Student: What is the starting design, and how does it sit on its target, a UBP-type domain-containing protein from Actinomycetes?

Target: MSECVHVAELPRPEPDPLSETCRECAADGTHPVQLRLCLACGHVGCCDSSVGRHATGHFRSTGHAVMRSFERGESWRWCFADGSIV

Starting minibinder: MDEELREMMREFARRYPRNFRKMKEMGMSPASVADPMGKLGFDAVRFLELAQRNPEMFRRIMAEQ

A model of the two together, with the target as the first chain:
Amino acid sequence: MSECVHVAELPRPEPDPLSETCRECAADGTHPVQLRLCLACGHVGCCDSSVGRHATGHFRSTGHAVMRSFERGESWRWCFADGSIV
Amino acid sequence: MDEELREMMREFARRYPRNFRKMKEMGMSPASVADPMGKLGFDAVRFLELAQRNPEMFRRIMAEQ
């Protein structure tokens, strides 16, 4: 029905990942449980099951509202602003 | 044990039915489900522990309806 406006504003094509894994985790000495890709800029951050929760941190610092799973075989996206899977 | 996982997922489905439906439609794994659950105020660490202990229960709940 209604489409998330934050998805509509995303760049096309999807940005290239800025790294293969979460750089903040490497700097912190922590291991990501799973990875997420910011669809606005290509930031790769760890998920909320990870100690660092760096993908959520990226949203909080940049306002980039839409991420997707960066795990093989997964296609779900999340909008932080809408609190919904998009 | 199994009751806690079922109760947590039932409560999530009650509070966020559209999100839960999409999770089921996409066949999201426990680690993938834990992210939205935590972002929406649930204990994602506890959820993941419970789902990993009883993956059949998790899959059964996700396949319901």
């Amino acid at each position: 029905m209604s489409e998330c406006v934050h998805v509509a504003e995303l760049p096309r094509p999807e940005p290239d990942p800025l790294s293969e894994t979460c750089r903040e985790c490497a700097a912190d000495g922590t291991h990501p449980v799973q990875l997420r890709l910011c669809l606005a800029c290509g930031h790769v951050g760890c998920c909320d099951s990870s100690v660092g929760r760096h993908a959520t941190g990226h949203f909080r610092s940049t306002g980039h509202a839409v991420m997707r799973s960066f795990e093989r075989g997964e296609s779900w996206r999340w909008c932080f602003a809408d609190g919904s899977i998009v | 044990m199994d009751e806690e996982l079922r109760e947590m997922m039932r409560e999530f489905a009650r509070r966020y039915p559209r999100n839960f439906r999409k999770m089921k439609e996409m066949g999201m794994s426990p680690a993938s489900v834990a992210d939205p659950m935590g972002k929406l105020g649930f204990d994602a660490v506890r959820f993941l522990e419970l789902a990993q202990r009883n993956p059949e229960m998790f899959r059964r709940i996700m396949a319901e309806q």

Tutor: All structures and binding effects here are computed, not observed. The binder's second helix lies along target Gly83, Ser84 and Ile85. Its third covers target Trp76 and Trp78 and forms salt bridges with target Arg36 and Asp48.

Student: In that third helix, Ala31 touches target Gln34, Asp35 pairs with target Arg36, and Leu40 rests on target Trp78 and Gly83. Would A31D, D35Y and L40I together strengthen the grip?

Tutor: No, the predicted grip is far weaker, with no reliable placement. Losing the salt bridge may contribute, but the three mutations cannot be separated.

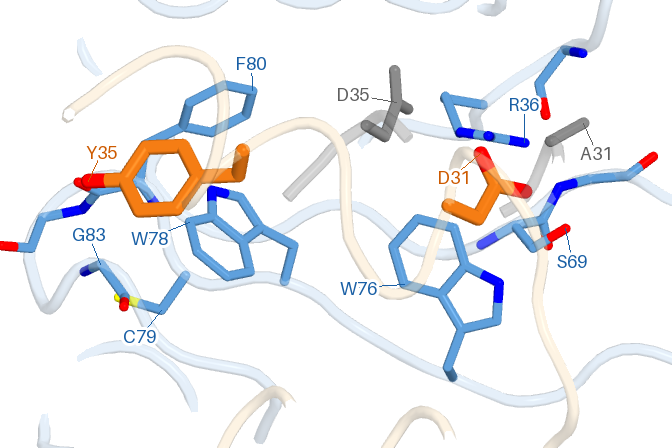
D35Y and A31D on the earlier pose near target Arg36, Trp76 and Trp78, with old side chains gray, new ones orange and target residues blue. Dashes in these pictures mark polar contacts in a single prediction; some don't hold up in repeat predictions, and the text doesn't count them.

Student: Binder Ser32 hydrogen-bonds to target Glu74 and Trp76. Does S32Y make the binder less effective?

Tutor: Yes, far less effective in the prediction, and no convincing complex emerges. Tyrosine is probably too large to put its hydroxyl where serine's sits.

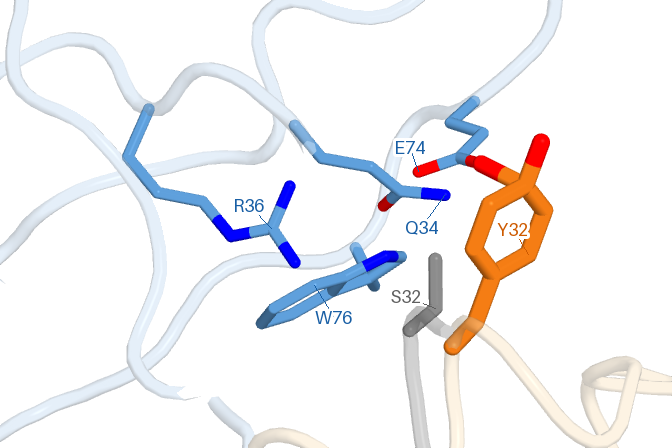
S32Y beside target Glu74 and Trp76.

Student: Binder loop residue Ser29 grazes target Glu74, and binder Asp35 bridges to target Arg36. Assume S29A and D35K are introduced. Is binding predicted to drop?

Tutor: Yes, sharply, leaving the binder's position uncertain. Lysine would face a positive arginine, a plausible cause, though S29A may share the blame.

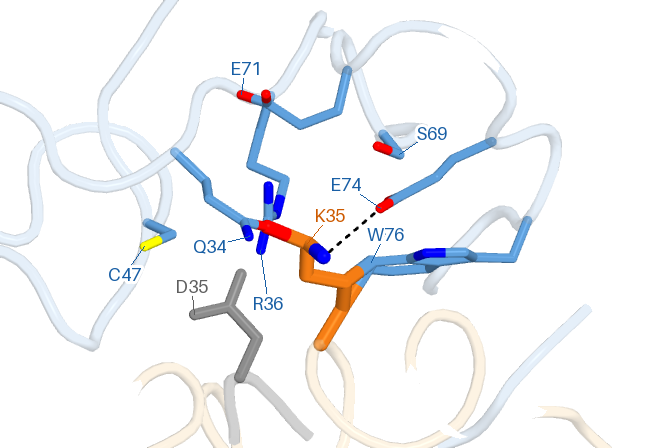
D35K near target Arg36 and Cys47.

Student: Binder Met23 and Met28 meet target Ile85, the latter also reaching target Trp76, while binder Ala31 meets target Gln34. True or false: M23I, M28L and A31S would boost affinity.

Tutor: False; predicted affinity falls steeply. Neither methionine replacement keeps steady contact, binder Ser31 only brushes target Asp48, and binder Ser32 loses its hydrogen bond to target Trp76. The branched replacements may lack methionine's flexible reach.

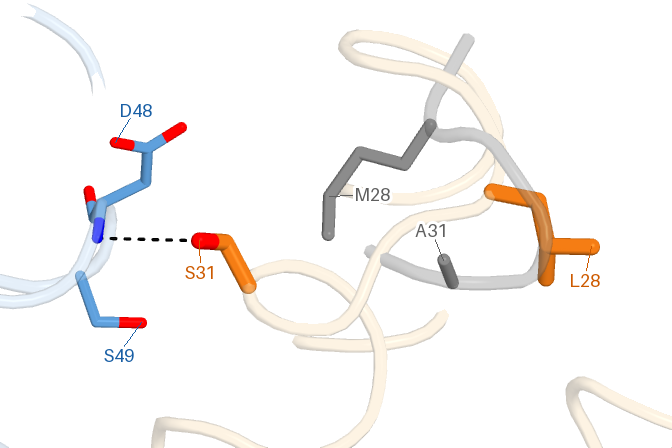
A31S and M28L, with the old binder laid onto the new pose, near target Asp48 and Ser49.

Student: Binder Pro36 leans on target Trp78, while Val45, in the binder's fourth helix, has no stable target contact. Is binding better after P36D and V45R, or not?

Tutor: Better, by prediction, so this mutant becomes the running best. Binder Asp36 touches both target Trp76 and Trp78, and binder Asp35 gains packing with target Asp48 and a hydrogen bond to target Ser49's backbone. Binder Arg45 finds no steady partner. Removing proline may relax the helix, but neither mutation is tested alone.

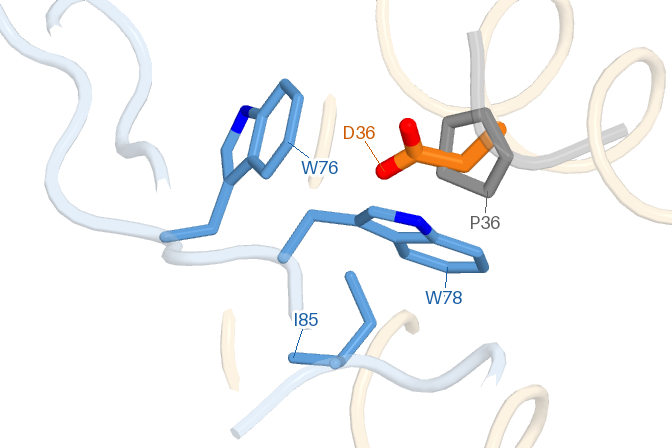
P36D beside target Trp76, Trp78 and Ile85.

Student: Binder Ala31 now only skims target Gln34. Would A31I strengthen the grip?

Tutor: Yes, it strengthens modelled binding and joins the running best. Isoleucine settles against target Gln34, probably because it spans a gap that alanine leaves open.

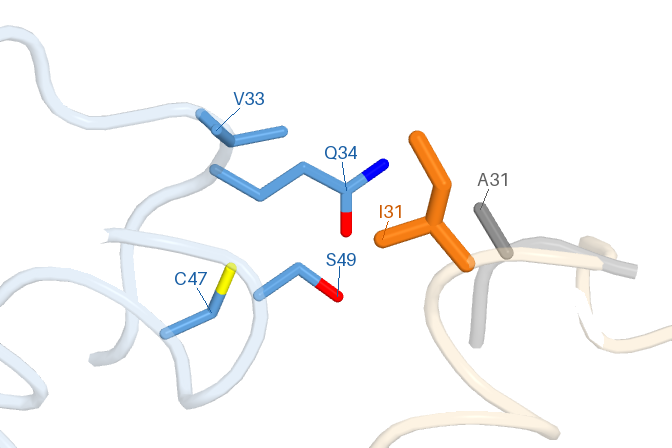
A31I near target Val33 and Gln34.

Student: Binder Ile31 has that contact, while binder Lys39 pairs with target Asp48 and lies across target Trp78 and Phe80. Do I31E and K39L render the binder less effective?

Tutor: Yes, it is predicted to be much less effective. Glutamate hardly reaches target Gln34, and leucine touches target Asp48 and Trp78 without a salt bridge. The lost charge pair is a likely cause, though both sites change.

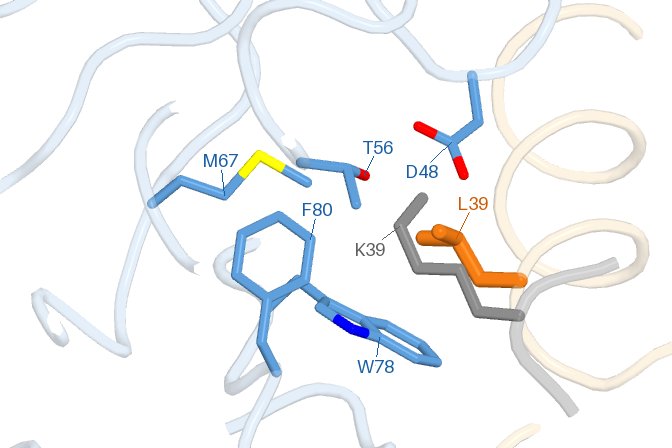
K39L among target Asp48, Trp78 and Phe80.

Student: Arg18, in the binder's second helix, has no lasting target contact. Assume R18M is introduced. Is binding predicted to drop?

Tutor: Yes, greatly. Methionine makes no steady contact either, yet the binder sits differently. Direct contacts do not explain this result.

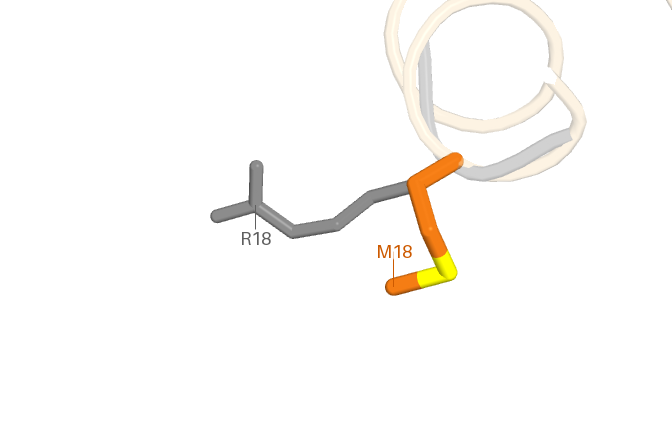
R18M, with the old binder laid onto the new pose and no target residue close enough to draw.

Student: Binder Asn19 hydrogen-bonds to the backbone of target Gly83 and Ile85, and binder Asp36 touches target Trp76 and Trp78. True or false: N19T with D36M would boost affinity.

Tutor: False; computed affinity goes down. Methionine keeps both tryptophan contacts, but threonine loses the backbone bonds, which may be the main cost. Binder Met23 also leaves target Ile85, and binder Asp35 loses its bond to target Ser49's backbone.

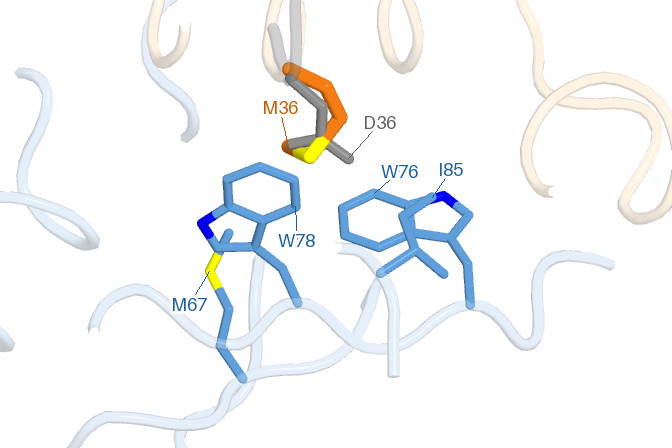
D36M near target Trp76 and Trp78.

Student: Back to binder Lys39, the partner of target Asp48. Is binding better after K39L alone, or not?

Tutor: Not better. It is predicted to be far worse, with no dependable pose. This isolates the lysine and suggests that a hydrophobic chain without the charge is insufficient.

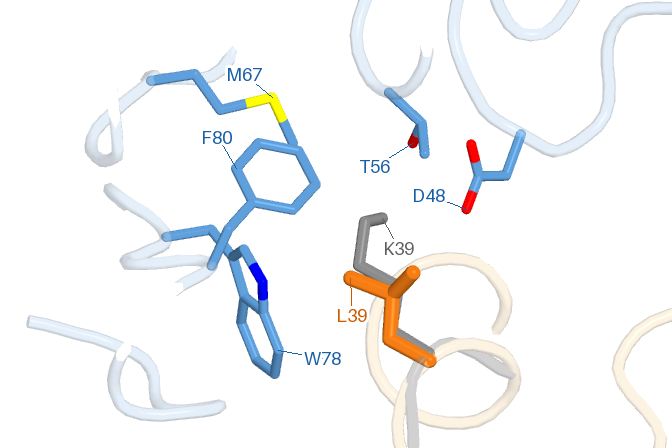
K39L on the earlier pose, near target Asp48, Trp78 and Phe80.

Student: Binder Asn19 holds the target's strand backbone, while binder Asp35 contacts target Arg36 and the Cys47 to Ser49 loop. Would N19A with D35S tighten the grip?

Tutor: No, the expected grip is much weaker, and the arrangement is unresolved. Alanine's side chain cannot hydrogen-bond and serine cannot form a salt bridge, so either loss could be responsible.

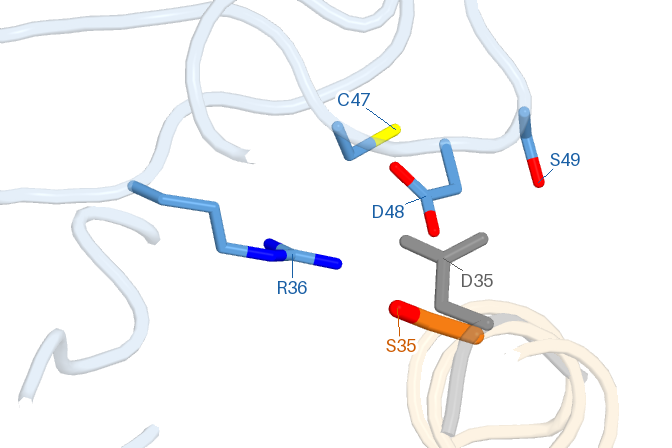
D35S on the earlier pose, near target Arg36 and Ser49.

Student: Binder Arg18 lacks a steady target partner, whereas binder Ser32 bonds to target Glu74 and Trp76. Do R18Q and S32E make the binder less effective?

Tutor: Yes, far less, according to the prediction, which gives no trustworthy placement. Glutamate may crowd the site and repel target Glu74, but R18M warns that losing the arginine could matter too.

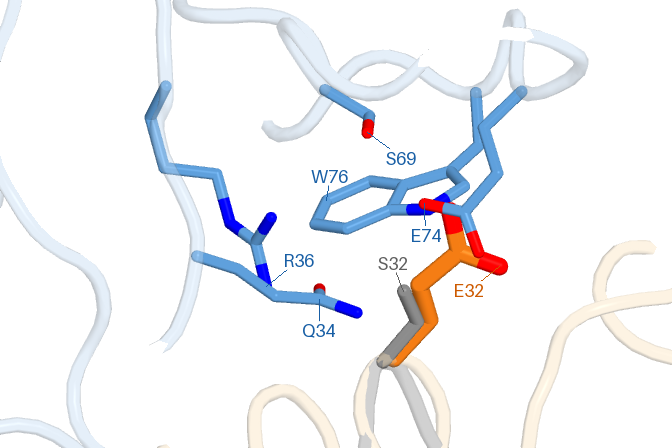
S32E on the earlier pose, beside target Glu74 and Trp76.

Student: Assume K39G replaces the binder lysine spanning target Asp48, Trp78 and Phe80. Is binding predicted to drop?

Tutor: Yes, heavily. Glycine keeps none of those contacts, and binder Met26 and Ser29 lose their links to target Ser75 and Glu74, respectively. Removing both charge and packing probably explains the drop.

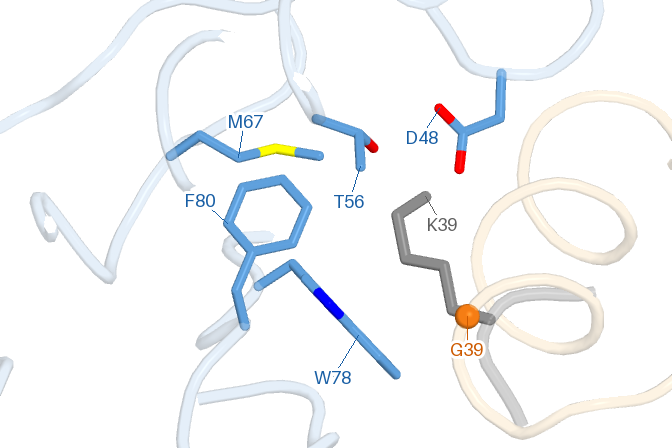
K39G near target Asp48, Trp78 and Phe80.

Student: Binder Asn19 touches target Ser84 between its bonds to target Gly83 and Ile85. True or false: N19Q would raise affinity.

Tutor: False; predicted affinity is far lower. Glutamine retains the contacts with target Ser84 and Ile85 but loses the bond to Gly83, which binder Leu40 also stops touching. The same amide on a longer chain apparently fits this strand poorly.

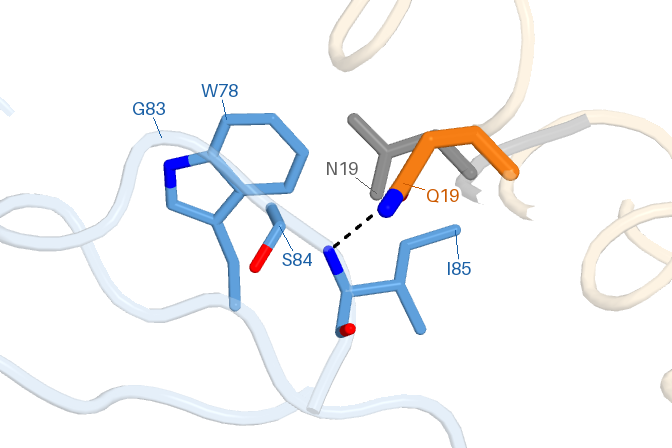
N19Q alongside target Gly83, Ser84 and Ile85.

Student: Binder Leu40 nestles against target Trp78 and Gly83. Is binding better after L40G, or not?

Tutor: No, modelled binding is much worse, with no credible docking. Glycine removes hydrophobic bulk and may also loosen the helix.

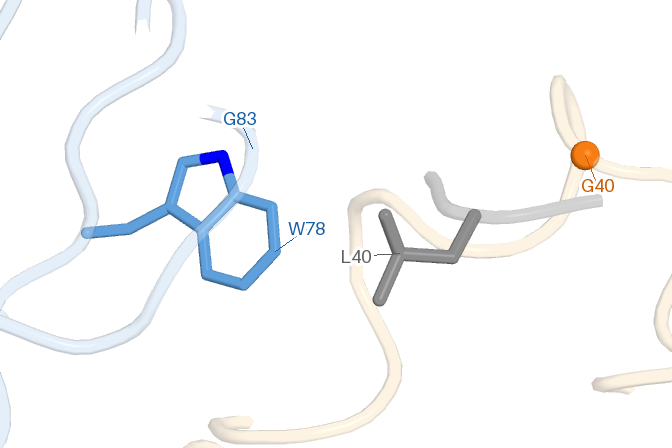
L40G on the earlier pose, near target Trp78 and Gly83.

Student: Binder Ile31 meets target Gln34, binder Asp36 meets target Trp76 and Trp78, and binder Met37 has no steady target contact. Would I31E, D36I and M37F strengthen the grip?

Tutor: Yes, predicted binding strengthens, making this the running best. Glutamate and isoleucine keep their positions' partners, while phenylalanine makes no stable target contact. Binder Lys39 gains target Met67, and binder Arg45 reaches target Ser49, although binder Asp35 loses its bond to that serine's backbone and sits near the like charge of target Asp48. Isoleucine plausibly suits the tryptophans better than aspartate does, but no single mutation can take the credit.

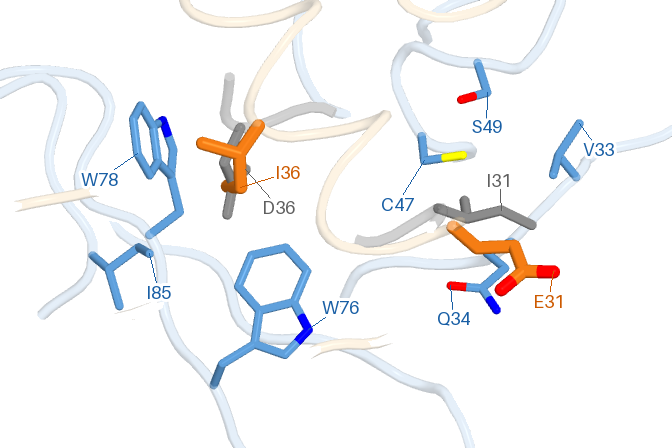
I31E and D36I near target Gln34, Trp76 and Trp78.

Student: Which design is best overall?

Tutor: That mutant, which carries A31E, P36I, M37F and V45R relative to the start. It is predicted to bind far better than the starting design, with a confidently modelled interface.

Its sequence: MDEELREMMREFARRYPRNFRKMKEMGMSPESVADIFGKLGFDARRFLELAQRNPEMFRRIMAEQ

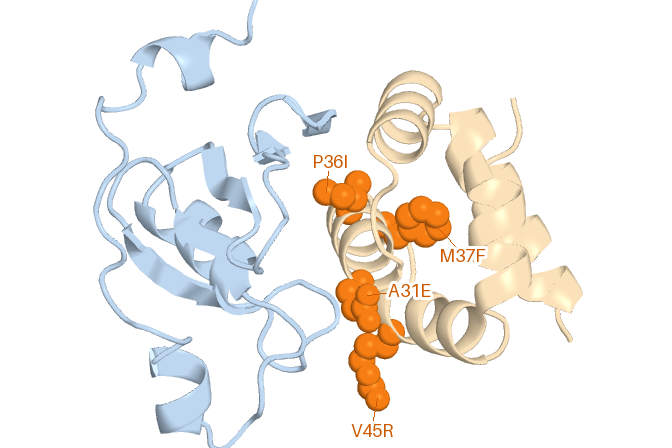
The final complex, with the target pale blue, the binder pale orange and side chains that differ from the start as orange spheres.

Student: What does this target want from a binder?

Tutor: The predictions favor precisely sized polar residues around a hydrophobic center. Single mutations support binder Asn19 against the backbone of target Gly83 and Ile85, small binder Ser32 at target Glu74 and Trp76, positive binder Lys39 at target Asp48, and hydrophobic binder Leu40 on target Trp78. Binder position 31 seems to benefit from enough length to reach target Gln34.

Combined mutations suggest, less firmly, keeping binder Asp35 opposite target Arg36, binder Met23 and Met28 over target Ile85, and isoleucine at binder position 36 against the tryptophans. The predictions argue against bulk at binder position 32, a longer amide at 19, a neutral residue at 39 and glycine at 40. They also caution against replacing binder Arg18 merely because it makes no steady contact with the target.